Interviewer: How does a binder grip a site where greasy strand residues lie among polar, charged loops? Our target is a DUF2147 domain-containing protein from Aquiflexum: MKTLTMISIFLLSSISLKAQESILGHWNTGQENTVIEIKETDGKMEGRIISSDHPKAPLGKLILKELRREENLLKGKLYSPKFDKWFDASFSQQSNDCEVTIKVGWVERKVNWTKLQ

The starting design is a 93-residue minibinder: QSEELREELREMIKPLEEGLDILALMLREKQKKQAQAAAAEAKKKGKKGPKGPEPEEDEDDWFDWFSEDFFRALVETAIEKKRELLELLAELA

Computed backbone of the complex, before any changes:
């Protein structure tokens, strides 16, 4: 009985580890092959565009800030260069996919980011 | 019942104001670009001072998270929610 209990704890720990994937890293946004890097600097998680097929992409610009966990979701602010404005966004990561939800009034924009290896 | 209807009205008005704020920003940006283009045209005719930063060019092609369809949907949704609000107000009268 004790051996079966130890095996169960090990299996649960393995499952939890897989479900606890970090948002840090490189993400393809699916728009113009634009890739952002989310990294922690001075205790802050921030995201910057590092590459894109769009000729006017603001490479190196901060576009994701104030990442924080709220109500079991990761939330932050996502910059729109077109409007020069920060929008509230939420992030729901599942493995190497992240559903990003941007809400303006009653309309939501949902996009999927894919983590690069 | 009446209290629930009042709360429903509040919940409808807040997102409407948020959507209208973004639409106001879109209009202001368009007016700013038009004014900058007019100023650049005037300077081209006068050639009074070529120094200073050149007006922004090609801003229409900036990368963004939103599509034109999204902004069309925002406008359409705002109109629909306004209509729903007016219908609820009529029910209260």
């Amino acid at each position: 009985m004790k051996t079966l209990t130890m095996i169960s704890i090990f299996l649960l720990s393995s499952i939890s580890l897989k479900a606890q994937e970090s948002i840090l890293g490189h993400w393809n946004t699916g728009q113009e092959n634009t890739v952002i890097e989310i990294k922690e600097t001075d205790g802050k998680m921030e995201g910057r565009i590092i590459s894109s097929d769009h000729p006017k992409a603001p490479l190196g610009k901060l576009i994701l800030k104030e990442l924080r966990r709220e109500e079991n979701l990761l939330k932050g602010k996502l910059y729109s260069p077109k409007f020069d404005k920060w929008f509230d966004a939420s992030f729901s990561q599942q493995s190497n996919d992240c559903e990003v939800t941007i809400k303006v009034g009653w309309v939501e924009r949902k996009v999927n980011w894919t983590k690069l290896q | 019942q009446s209290e629930e209807l009042r709360e429903e009205l509040r919940e409808m008005i807040k997102p409407l104001e948020e959507g209208l704020d973004i639409l106001a920003l879109m209009l202001r940006e368009k007016q700013k670009k038009q004014a900058q283009a007019a100023a650049a045209e005037a300077k081209k005719k006068g050639k009074k001072g070529p120094k200073g930063p050149e007006p922004e060019e090609d801003e229409d092609d900036w990368f963004d998270w939103f599509s034109e369809d999204f902004f069309r949907a925002l406008v359409e949704t705002a109109i629909e929610k306004k209509r729903e609000l007016l219908e609820l107000l009529a029910e209260l009268a």

Designer: It has to cover the nonpolar surface while leaving polar groups with partners or water. All structures and binding outcomes here are a model's predictions rather than laboratory measurements.

Interviewer: Suppose I claim the binder mutation K81S improves on the start. Agree or disagree?

Designer: Disagree; predicted binding is about equal. With either lysine or serine at this helix 2 position, the binder has no reliable placement, so the start remains our baseline.

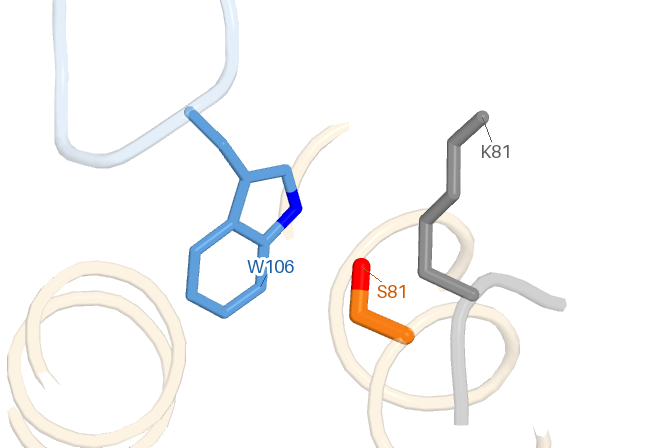
K81S is shown near target W106, with the old side chain gray, the new one orange and target residues blue. Throughout, dashed lines are the polar contacts of just the one model drawn; the discussion ignores those that don't recur across predictions.

Interviewer: How does predicted affinity change with F63T?

Designer: It holds steady. Trading an aromatic ring in the binder's loop for small, polar threonine leaves the pose unresolved.

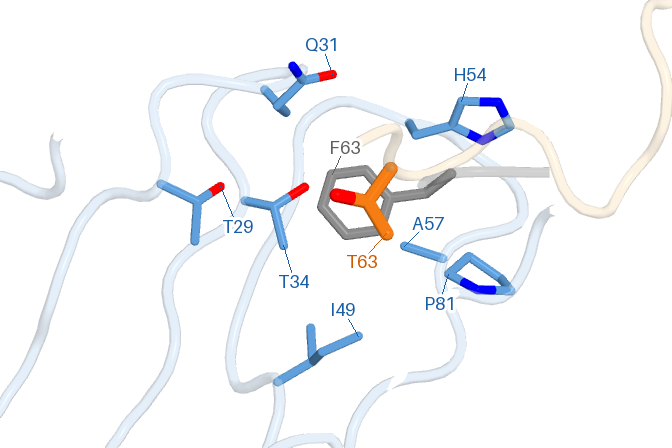
F63T is shown with target T29, Q31, T34, I49, H54, A57 and P81.

Interviewer: Is D60A/F63L harmful or helpful?

Designer: Helpful, by prediction, and it becomes the baseline. A definite pose emerges: binder A60 makes a backbone hydrogen bond with target K82, and binder L63 nestles against target Q31, T34, I63 and P81. Leucine may fit there more easily than a rigid ring, but these loop mutations arrive together, so neither gets sole credit.

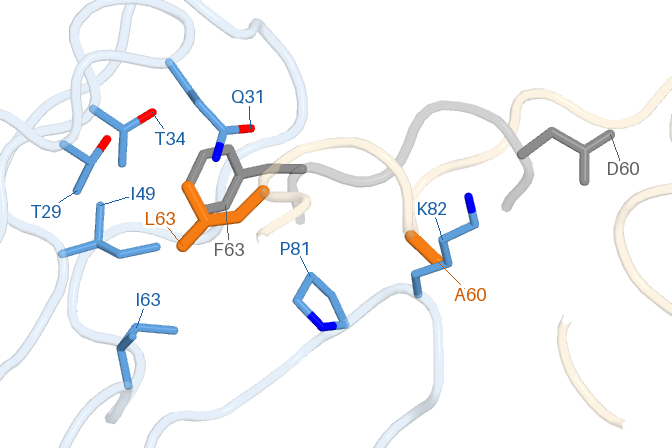
D60A/F63L is shown with target T29, Q31, T34, I63, P81 and K82.

Interviewer: What does D61N/F70M do to affinity?

Designer: Nothing meaningful in the model, so neither is kept. Binder position 61 trades a hydrogen bond to target H54 for a backbone one to Q31. On helix 2, methionine covers target V104, V107 and R109 as phenylalanine does, missing only E108, which suggests another sizeable nonpolar group can serve.

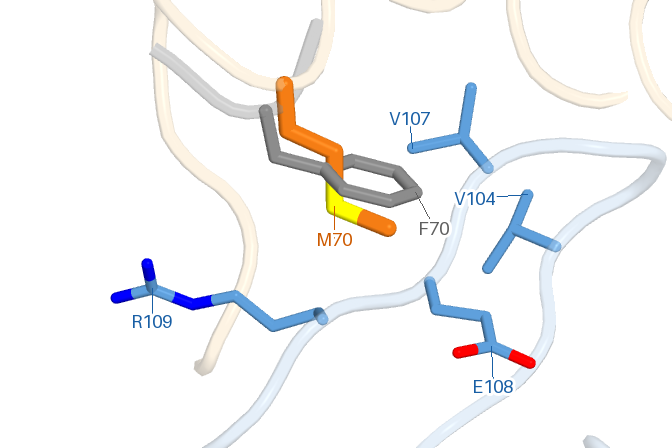
F70M is shown with target V104, V107, E108 and R109.

Interviewer: Is D64N/W65Y deleterious?

Designer: No, it is predicted to be neutral, and the baseline stands. Binder N64 gives up the salt bridge to target K82 and the backbone bond to Q31. Binder Y65 still lies against target L78, S80 and I102, adding Y79 while losing T29 and W113. The effects could be small or could offset each other.

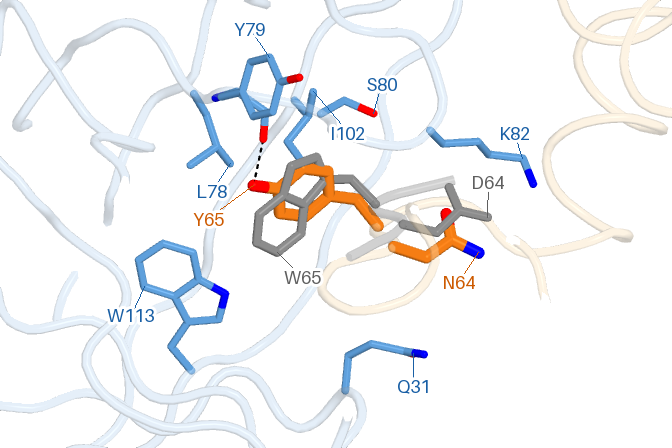
D64N/W65Y is shown with target Q31, L78, Y79, S80, K82, I102 and W113.

Interviewer: I claim K82T, on the binder's helix 2, makes a better binder. Do you agree?

Designer: Yes, it is predicted to bind better and joins the baseline. Neither side chain touches the target consistently, so the contacts don't explain the gain.

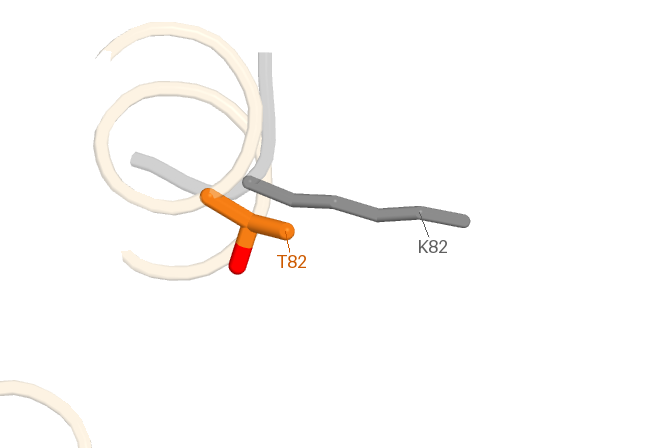
Binder mutation K82T is shown with no target residue close enough to draw.

Interviewer: Describe the effect of D64N alone.

Designer: Predicted affinity falls. Asparagine keeps the backbone bond to target Q31 but, being uncharged, loses the salt bridge to K82. The charge probably matters, although the same mutation is tolerated alongside W65Y on the earlier baseline, so its cost seems to depend on context.

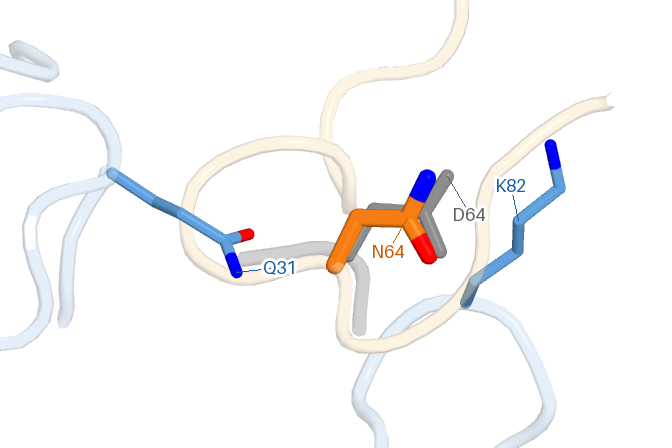
D64N is shown with target Q31 and K82.

Interviewer: Does D58S help or harm the complex?

Designer: Neither; it is computed as roughly neutral and is left out. The loop aspartate has no lasting target contact, and serine only grazes target K56, so little seems at stake.

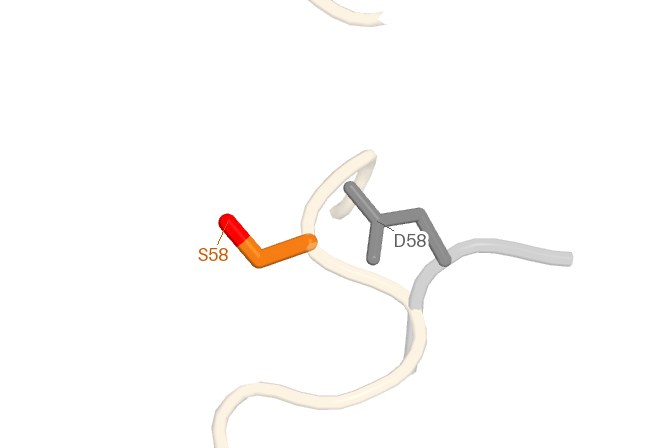
D58S is shown with the old binder laid onto the new pose and no target residue close enough to draw.

Interviewer: What happens to affinity with L63F/D64N?

Designer: The prediction is lower, and the pose shifts. Binder position 63 leaves target Q31, T34 and P81 for L78, I102 and V111. Binder position 64 abandons target Q31 and K82 for a backbone bond to R109. The ring may pull the loop toward another hydrophobic patch, but D64N is already costly alone.

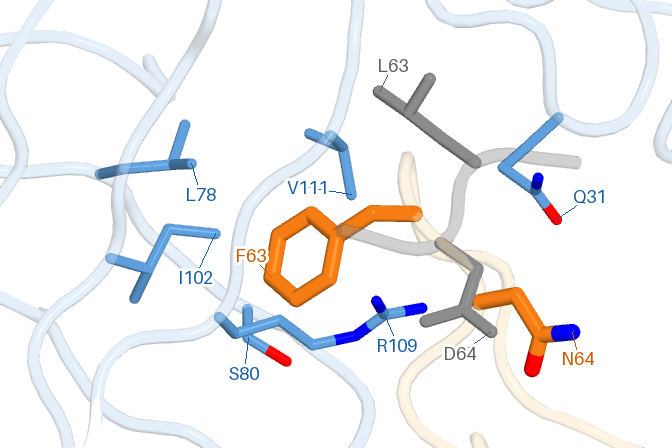
L63F/D64N is shown with target Q31, L78, S80, I102, R109 and V111, the old binder laid onto the new pose.

Interviewer: Is S67A/T77D detrimental to binding?

Designer: Yes, according to the prediction. Binder loop position 67 only skims target R109 either way. On helix 2, T77 rests against target W106 and V107, whereas aspartate keeps only V107. A charge beside those nonpolar groups is a plausible cause, though it isn't isolated.

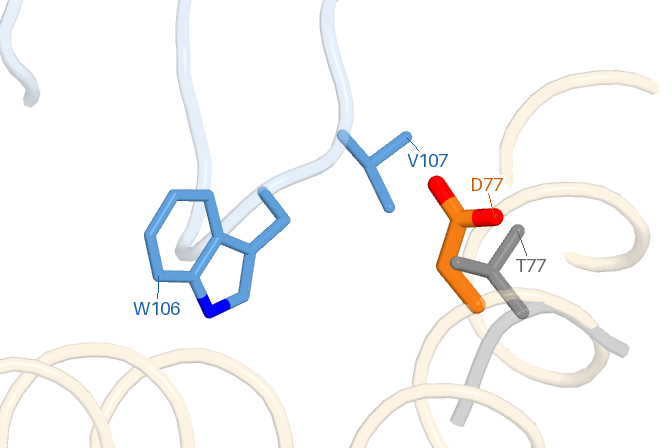
T77D is shown with target W106 and V107.

Interviewer: Say L63S beats the baseline. Agree or disagree?

Designer: Disagree; modelled binding is worse. Leucine's packing against target Q31, T34 and P81 gives way to faint contact with P81 and K82, and neighboring binder W62 loses target K61 and I63. Serine is probably too small and polar to fill the space.

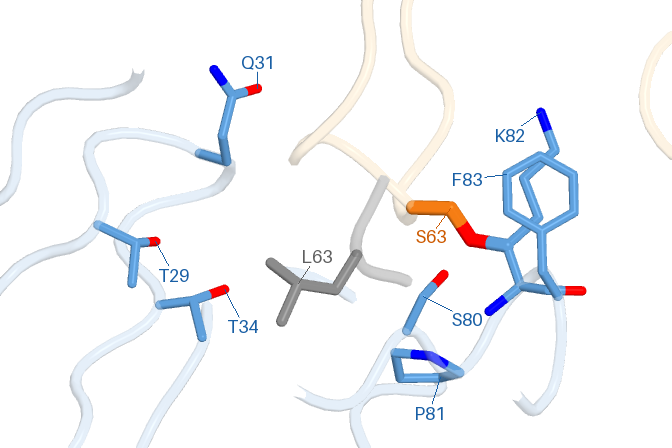
L63S is shown with target T29, Q31, T34, P81 and K82.

Interviewer: Which way does predicted affinity move with E18Y/D61P?

Designer: It falls, even though tyrosine on helix 1 sits more snugly against target V104 and G105 than glutamate does. Binder position 61 still only brushes target H54. Proline may constrain the loop unfavorably, but the contacts don't settle which mutation is responsible.

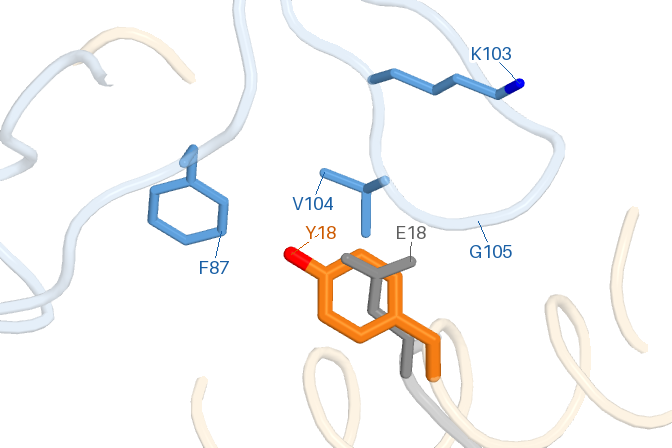
E18Y is shown with target F87, K103, V104 and G105.

Interviewer: Is L63K/K81R helpful or harmful?

Designer: Very harmful in the prediction. The binder no longer has a dependable pose, whereas the baseline sets L63 against target Q31, T34 and P81, and binder K81 against target W106. Putting a charge in leucine's snug position is a likely problem, though arginine may contribute.

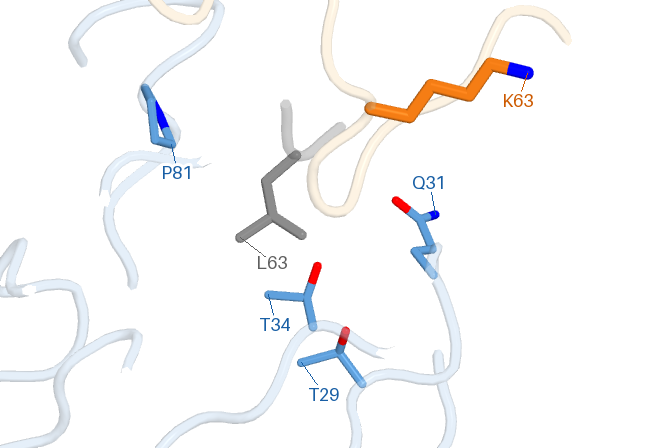
L63K is shown with target T29, Q31, T34 and P81.

Interviewer: What does D64E do to affinity?

Designer: It lowers the computed affinity. Glutamate preserves the salt bridge to target K82, but the backbone bond to Q31 goes. Charge alone seems insufficient, and aspartate's shorter reach may suit the loop better.

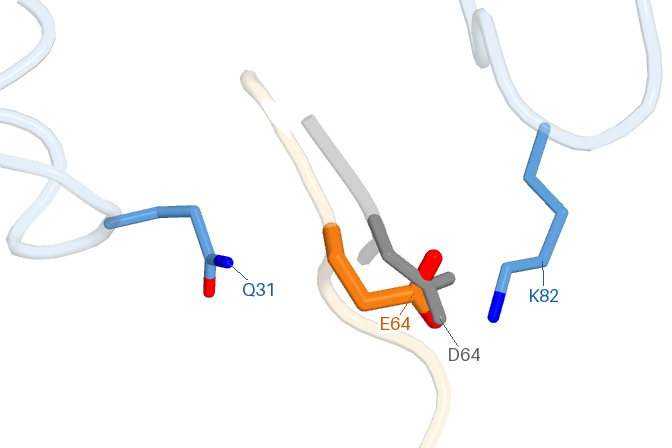
D64E is shown with target Q31 and K82.

Interviewer: Is G19I/W65F deleterious?

Designer: No, it brings a large predicted gain and becomes the baseline. On helix 1, glycine hardly reaches target V104 and G105, while isoleucine presses against both and W106. Binder F65 keeps target L78, S80 and I102, loses T29 and W113, and packs against Y79 instead of hydrogen bonding to its backbone. Filling the gap beside glycine plausibly buries more nonpolar surface, but either mutation could drive the gain. Binder A60's backbone bond to target K82 also disappears, so it looks dispensable.

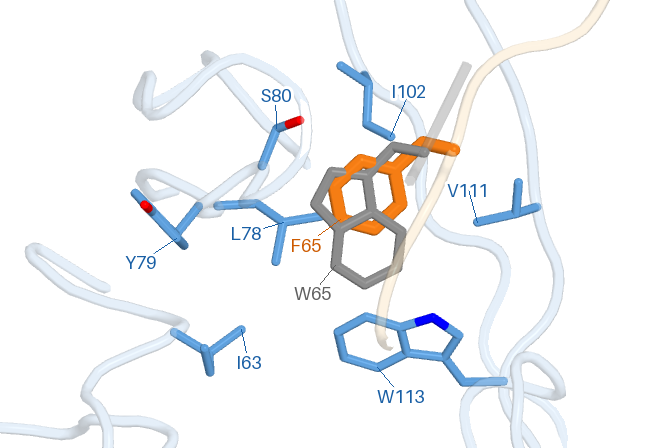
W65F is shown with target I63, L78, Y79, S80, I102, V111 and W113.

Interviewer: My claim is that P15K/E59D improves on that. Do you agree?

Designer: No, expected binding is about equal, and the baseline stays. Lysine on helix 1 leans on target G105 and W106 as proline does, perhaps through its hydrocarbon stem. Binder loop position 59 stays acidic and moves closer to target K56 without evident benefit.

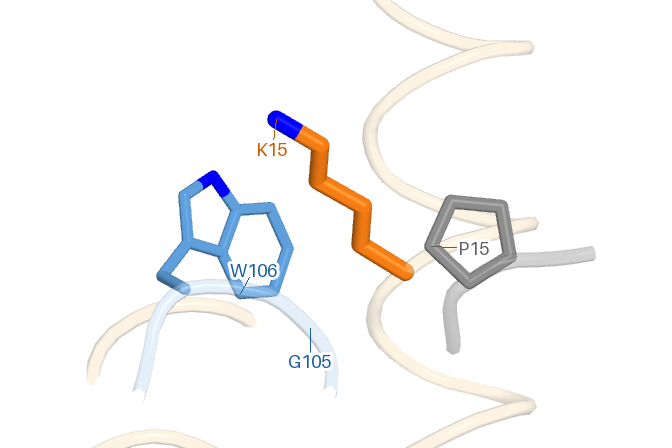
P15K is shown with target G105 and W106.

Interviewer: Describe the change from I22L/W62F.

Designer: Predicted affinity rises, and both are kept. On helix 1, leucine retains target F87 and V104 and exchanges K85 for F83, a greasier partner. Binder F62 holds target I49, H54, A57, P58 and P81 but releases K61, I63 and Y79. Binder L63 now reaches target I63, and binder F66 reaches target I102. The smaller ring may let the loop settle, though the mutations' shares are unknown.

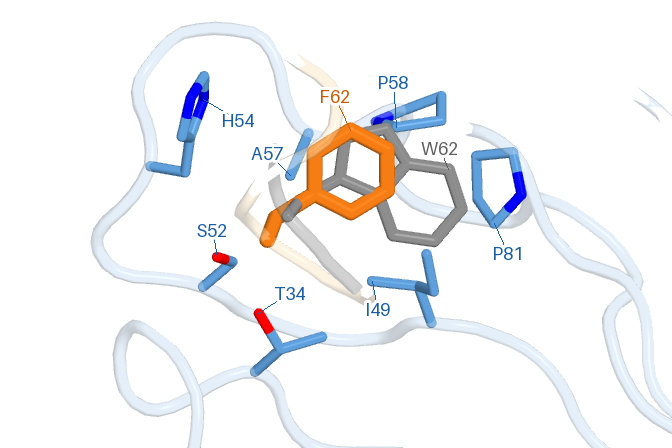
W62F is shown with target T34, I49, S52, H54, A57, P58 and P81.

Interviewer: Which design is best overall?

Designer: The one carrying G19I/I22L/D60A/W62F/F63L/W65F/K82T. It has a confidently modelled interface and is predicted to bind far better than the start: QSEELREELREMIKPLEEILDLLALMLREKQKKQAQAAAAEAKKKGKKGPKGPEPEEDEADFLDFFSEDFFRALVETAIEKTRELLELLAELA

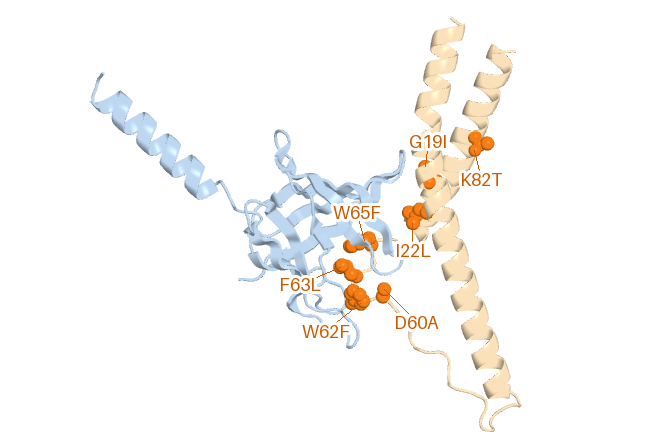
The final complex is shown with the target pale blue, the binder pale orange and side chains that differ from the start as orange spheres.

Interviewer: So what does this target want from a binder?

Designer: The predictions favor a largely hydrophobic loop supported by both helices. In the binder's loop, that means an aromatic at 62 against target I49, H54 and P58, leucine at 63 beside target P81, and aspartate at 64 pairing with target K82. Aromatics at binder 65 and 66 cover target L78, F83, F87 and I102, while backbone hydrogen bonds tie the loop to target Q31, T34 and R109.

On helix 1, they favor aliphatic side chains at 19, facing target V104 to W106, and at 22, facing target F83 and F87, though each arrives paired with a loop mutation. On helix 2, phenylalanine or methionine at 70 covers target V104 and V107, and threonine at 77 meets target W106 and V107.

They argue against serine at binder 63 and against lengthening or neutralizing D64. With less certainty, because the mutations come in pairs, they also disfavor lysine or phenylalanine at 63, aspartate at 77, and tyrosine at 18 combined with proline at 61.